# Designing a minibinder for a Greek key crystallin protein

Our target was the beta/gamma crystallin 'Greek key' domain-containing protein from Physalacriaceae.

Target sequence: MYFSTKSVAAFILSTLAFAYAAPAGVYFCVDPSFQGSCAYVTAEAGTCISFAAGDSWNKAISSILPDVSTVCTFYSAVNCTGTTFQVTKEYATLVGTGFNEQASSFACS

Starting binder: QQVLSGKKNLPVDPEKSLEFMEQTMEIKKSSGGENAEYAQNILRNLLIQFLESKELMEELKSKGLFERFEKLVSENEELKEIYEKYKSQ

The two are predicted to dock like this:
């Protein structure tokens, strides 16, 4: 039996105990490879977070890293509307996904 | 619904952010090459996000997380340099 399997199981159990009280988080950057301007954001699960019109985050995100066991849906329009891109893992680049620099809102759970 | 505008008023829970930073530090220590570089970039940016928010730094103190934050920063040379410069201001 390999270390990674045991680590995942232990981490999931620990996360579930704590995550029941904790919000969902995601880290994102304007350039690929987590370069440029970056932010880590948390909110209650299911909360839609929109980028203001004309804001430097709007239509600018090129790399995304959600928290462990966190799924974030990114949306092409504000208020979690429009086309979607579901993020369940690290994306060091969104180039080639159809969603590079397309996000105007997101929600995580 | 929440609306973000620039870096100000980012909705950030201090303990969750510190946990994310701790997990990233473990990736930095256990990885090489590109993954270690990504982790280092994330650590730097997270530290800057903490230090640029008076509210987040005060929450670290009020929630008893400040020693844990300083210990984490001390584990990485670049973060130590940034933090020492911040404290000297």
């Amino acid at each position: 039996m390999y270390f990674s399997t045991k680590s995942v199981a232990a981490f999931i159990l620990s996360t579930l105990a704590f995550a029941y009280a904790a919000p969902a988080g995601v880290y994102f950057c304007v350039d690929p490879s987590f370069q440029g301007s970056c932010a880590y954001v948390t909110a209650e699960a299911g909360t839609c977070i929109s980028f203001a019109a004309g804001d430097s985050w709007n239509k600018a995100i090129s790399s995304i890293l959600p928290d462990v066991s966190t799924v974030c849906t990114f949306y092409s329009a504000v208020n979690c509307t429009g086309t979607t891109f579901q993020v369940t893992k690290e994306y060091a680049t969104l180039v080639g996904t159809g969603f590079n620099e397309q996000a105007s809102s997101f929600a995580c759970s | 619904q929440q609306v973000l505008s620039g870096k100000k008023n980012l909705p950030v829970d201090p303990e969750k952010s510190l946990e994310f930073m701790e997990q990233t530090m473990e990736i930095k220590k256990s990885s090489g090459g590109e993954n270690a570089e990504y982790a280092q970039n994330i650590l730097r940016n997270l530290l800057i996000q903490f230090l640029e928010s008076k509210e987040l730094m005060e929450e670290l103190k009020s929630k008893g997380l400040f020693e844990r934050f300083e210990k984490l920063v001390s584990e990485n040379e670049e973060l130590k340099e940034i933090y020492e410069k911040y404290k000297s201001q």

Every structure here was modelled, so take each effect on binding as a prediction, not a measurement.

## 1. Position 6

We began with isoleucine in place of the binder's Gly6, a loop residue whose backbone hydrogen-bonded to the target's Asp55 and Trp57. Predicted affinity fell. Ile6 lay against target Ile49 and Phe51 and paired with Ser50, as binder Leu4 had done, while Leu4 slid toward target Cys48. Glycine may allow a turn that keeps the binder's strand in register.

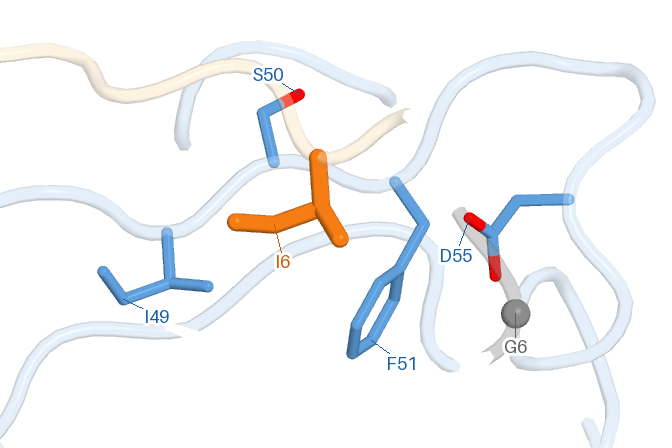
Isoleucine (new, orange) in place of Gly6 (old, gray), near target Ile49, Ser50, Phe51 and Asp55 (blue). In every panel, a dashed line is a polar contact in that particular model; the text follows the consensus of the predictions, so the two can differ.

## 2. Position 20

Next came glutamate in place of Phe20, which reached from the binder's first helix to the target's Tyr27, Tyr40 and Leu65. The calculation strongly disfavored it. No reliable binding pose emerged, probably because burying a charge in this oily patch is costly.

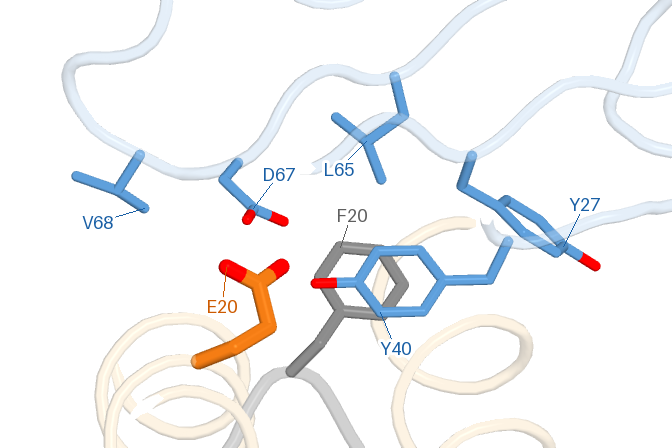
Glutamate in place of Phe20, with target Tyr27, Tyr40 and Leu65.

## 3. Position 49

Now consider valine in place of Gln49, a second-helix residue that rested on the target's Tyr40 and hydrogen-bonded to its backbone. Predicted affinity dropped sharply, and the binder could not be placed with confidence. Valine's short, nonpolar side chain cannot make that bond, which may explain the loss.

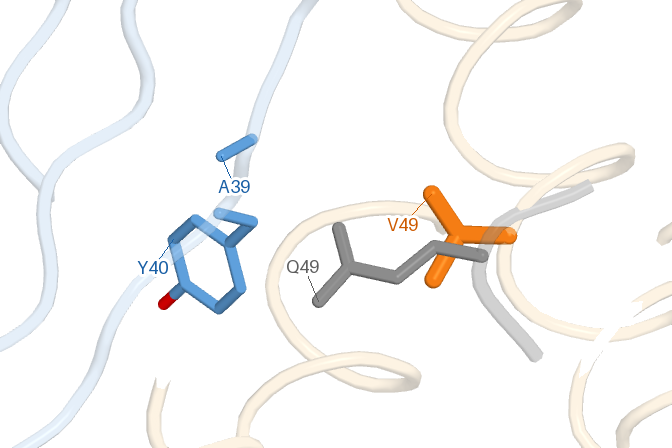
Valine in place of Gln49, with target Ala39 and Tyr40.

## 4. Positions 11 and 38

This round combined methionine in place of Pro11 with leucine in place of Tyr38. The loop proline had touched target Val41 and shared a backbone bond with Thr42; the helical tyrosine had met target Ser33, Phe34 and Ala92.

The modelled interface deteriorated badly. Met11 only grazed target Thr42, and Leu38 retained just Phe34. Losing proline's rigidity may have loosened the loop, but we cannot separate the swaps.

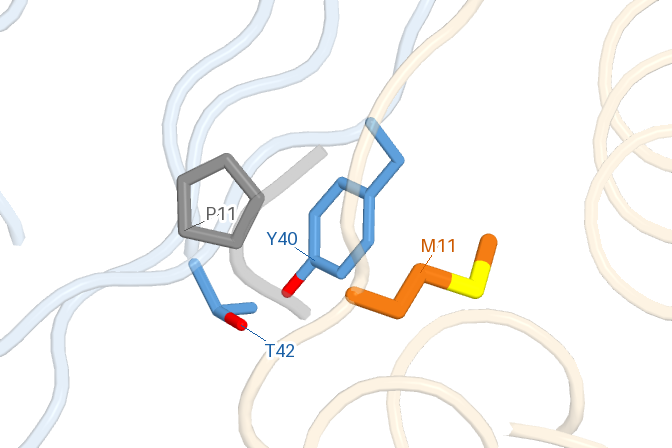
Methionine in place of Pro11, with target Tyr40 and Thr42.

## 5. Position 5

What about glycine in place of Ser5, a loop residue that merely brushed the target's Ala52 and Asp55? This swap was expected to reduce affinity. Gly5 still skimmed target Asp55, so contacts explain little; perhaps consecutive glycines left the loop too floppy.

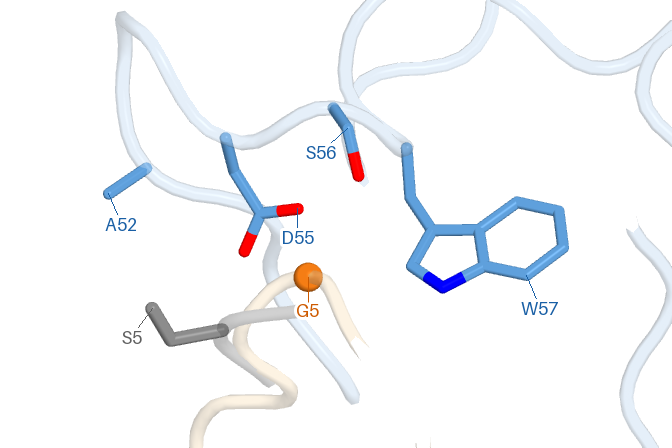
Glycine in place of Ser5, with target Ala52 and Asp55.

## 6. Positions 4 and 46

Here we had tyrosine in place of both Leu4 and Leu46. Leu4, on the binder's strand, touched target Ile49 and Phe51 and made backbone bonds with Ser50 and Ala52. Leu46, on the second helix, met target Tyr27 and Tyr40.

The pair was heavily disfavored by the calculation, leaving no trustworthy pose. Either ring might have been too bulky for its site.

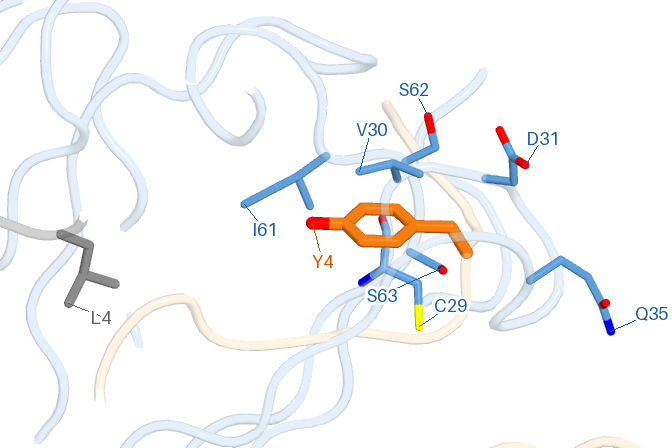
Tyrosine in place of Leu4, overlaid on the parent's pose, with target Cys29, Val30, Asp31 and Ile61.

## 7. Position 4

The starting design was still the parent, our running best, and now received isoleucine in place of Leu4, beside target Ile49 and Phe51. Predicted affinity rose, giving us a new parent.

Ile4 preserved leucine's contacts. Binder Gln1 gained hydrogen bonds to target Ser50 and Asn79, and binder Ser5 to target Asp55, although binder Leu46 left target Tyr27. Beta-branched residues suit strands, so isoleucine plausibly steadied this segment.

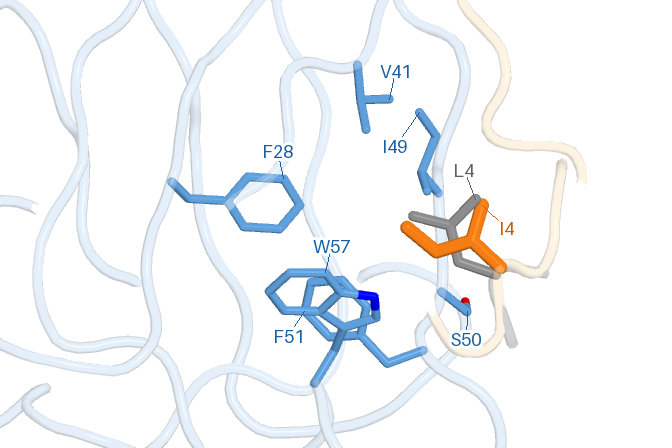
Isoleucine in place of Leu4, with target Ile49, Phe51 and Trp57.

## 8. Position 49

We then saw asparagine in place of Gln49, the residue bonded to the backbone of target Tyr40. The modelled interface deteriorated severely. Asn49 held no consistent contact with the target. It has glutamine's amide but is a carbon shorter, suggesting that reach matters here.

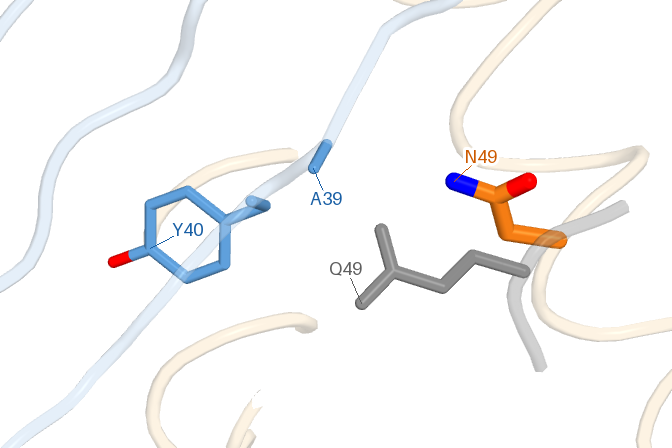
Asparagine in place of Gln49, with target Ala39 and Tyr40.

## 9. Position 38

Take methionine in place of Tyr38, which in this parent touched target Ser33 and Phe34 and hydrogen-bonded to the serine. The calculation favored the swap, and it was carried forward.

Met38 kept only target Phe34, while binder Leu46 regained target Tyr27. A flexible side chain may have let the helix settle better. The earlier leucine came with another swap, so it offers no clean comparison.

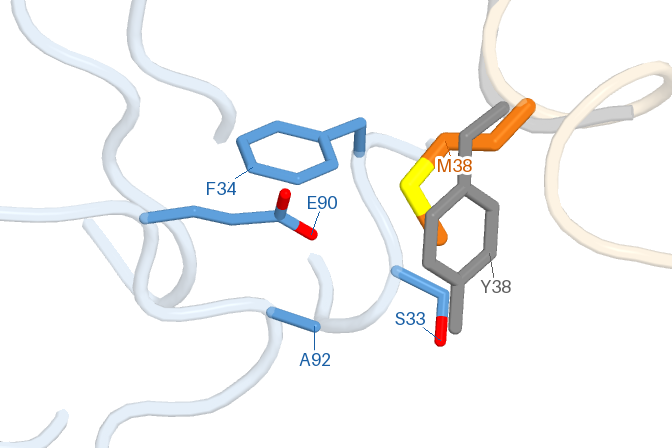
Methionine in place of Tyr38, with target Ser33 and Phe34.

## 10. Positions 1 and 45

This round brought methionine in place of Gln1 and isoleucine in place of Asn45. The terminal glutamine had touched target Cys48 and hydrogen-bonded to Asn79; the helical asparagine had touched target Cys38 and hydrogen-bonded to Tyr27.

Predicted affinity declined. Both newcomers stayed against those partners without the hydrogen bonds, and binder residues 4 to 6 lost bonds too. Nonpolar contact seemed a poor substitute, though either swap could be responsible.

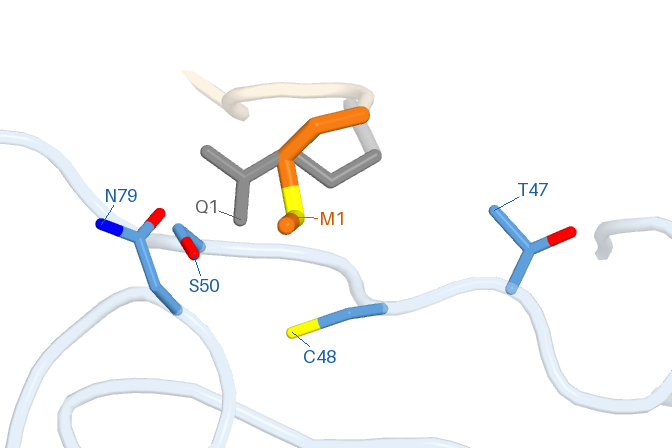
Methionine in place of Gln1, with target Cys48 and Asn79.

## 11. Position 20

We returned to the first helix for valine in place of Phe20, the ring spanning target Tyr27, Tyr40 and Leu65. The calculation disfavored it. Of those partners, Val20 reached only Tyr40. Together with the glutamate result, this suggests the site needs bulk as well as hydrophobicity.

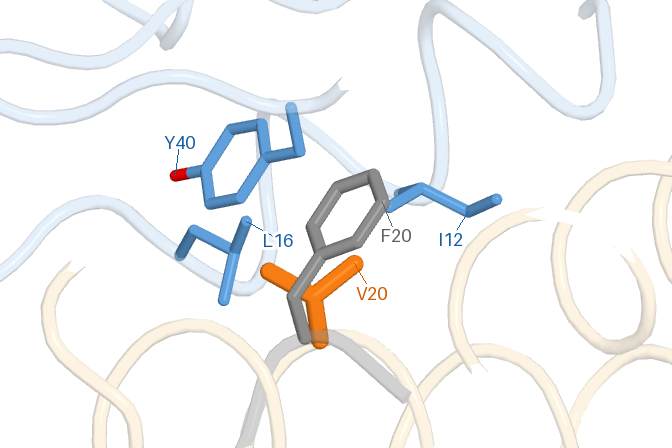
Valine in place of Phe20, with target Ile12, Leu16 and Tyr40.

## 12. Positions 3 and 17

Next were threonine in place of Val3, on the strand against target Ala52, and phenylalanine in place of Ser17, on the first helix against target Tyr40. The modelled interface improved, and both swaps entered the parent.

Each kept its partner, and binder Ile42 gained contact with target Phe34. Phenylalanine could cover more of the tyrosine ring, while threonine retains a strand-friendly shape, but neither was tested alone.

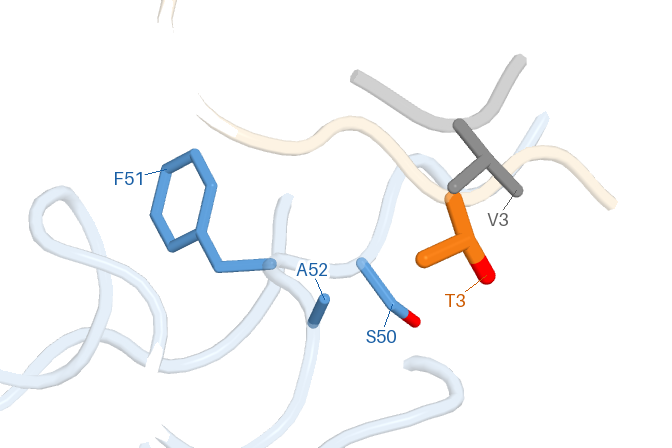
Threonine in place of Val3, with target Ser50, Phe51 and Ala52.

## 13. Position 26

Then came arginine in place of Glu26, a first-helix residue with no lasting target contact. Predicted affinity was essentially unchanged, and the parent stayed. Arg26 found no partner either, though binder Gln23 now met target Val68. The charge probably sat too far away to matter.

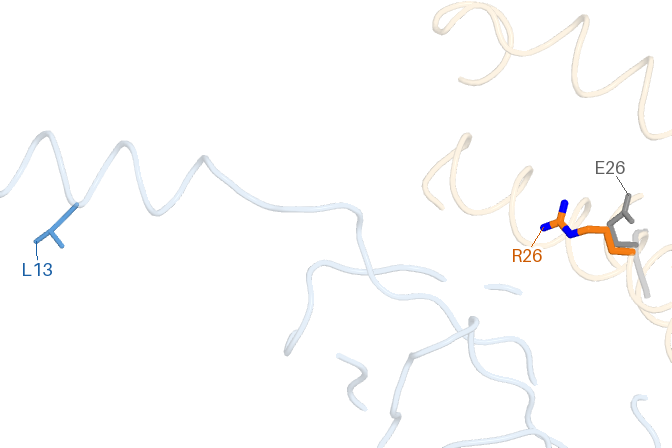
Arginine in place of Glu26, with target Leu13.

## 14. Position 12

How about alanine in place of Val12, a loop residue leaning on target Tyr40? This was expected to reduce affinity. Ala12 scarcely reached target Tyr40 and Thr42, and binder Ile4 and Lys7 lost target Trp57. Valine's extra bulk likely helped seat the loop.

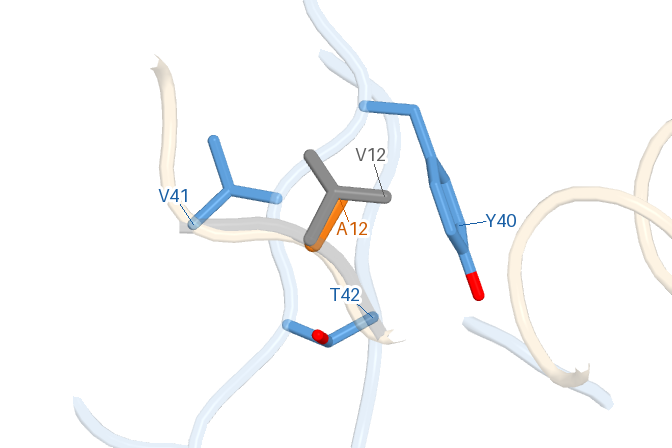
Alanine in place of Val12, with target Tyr40, Val41 and Thr42.

## 15. Positions 16 and 23

The first helix received arginine in place of Lys16 and methionine in place of Gln23. The lysine had touched target Pro23 and Thr42 and formed a salt bridge with Asp67; the glutamine had only brushed target Val68.

The calculation showed no clear preference, so neither swap was kept. Arg16 traded the salt bridge for a hydrogen bond to target Pro23's backbone, perhaps an even exchange, while Met23 remained peripheral.

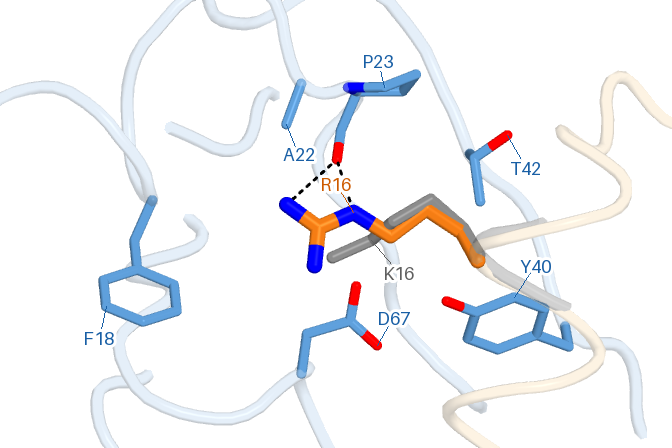
Arginine in place of Lys16, with target Pro23, Thr42 and Asp67.

## 16. Position 6

Now take tyrosine in place of Gly6, whose backbone still bonded to target Asp55 and Trp57. Predicted affinity fell. Like isoleucine before it, Tyr6 paired with target Ser50 instead, and binder Gln2, Thr3 and Ile4 each lost a contact. Again, a bulky residue here apparently shifted the strand.

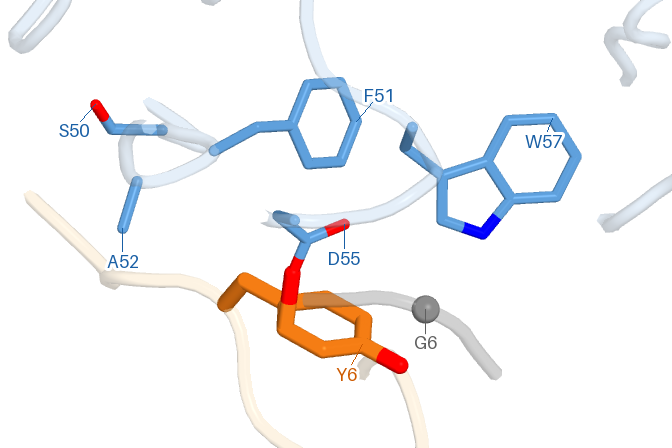
Tyrosine in place of Gly6, with target Ser50, Asp55 and Trp57.

## What this target wants

The best design came from round 12 and carried Thr3, Ile4, Phe17 and Met38. The calculation favored it greatly over the start and modelled its interface confidently.

Final binder: QQTISGKKNLPVDPEKFLEFMEQTMEIKKSSGGENAEMAQNILRNLLIQFLESKELMEELKSKGLFERFEKLVSENEELKEIYEKYKSQ

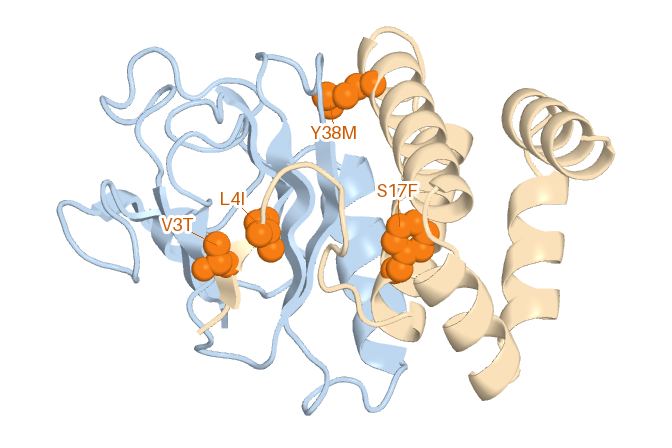
The final complex, with the target pale blue, the binder pale orange and the changed side chains as orange spheres.

So what did the predictions favor? First, a short binder strand paired with target Cys48, Ser50 and Ala52, with isoleucine at position 4 against target Ile49, Phe51 and Trp57. The binder's loop did best with Ser5, Gly6 and Val12, and its Pro11 held a backbone bond to target Thr42.

Second, they favored hydrophobic cover for the target's aromatic residues. A large ring at binder position 20 spanned target Tyr27 and Tyr40, supported by binder Phe17, Ile42 and Leu46, while a flexible methionine at position 38 met target Phe34.

Third, they favored well-placed polar groups, above all a glutamine at binder position 49 long enough to reach target Tyr40's backbone. The bond from binder Asn45 to target Tyr27 may also matter.

The predictions argued against bulk at binder position 6, a small or acidic residue at 20, shorter side chains at 12 or 49, glycine at 5, and tyrosines at 4 and 46 together.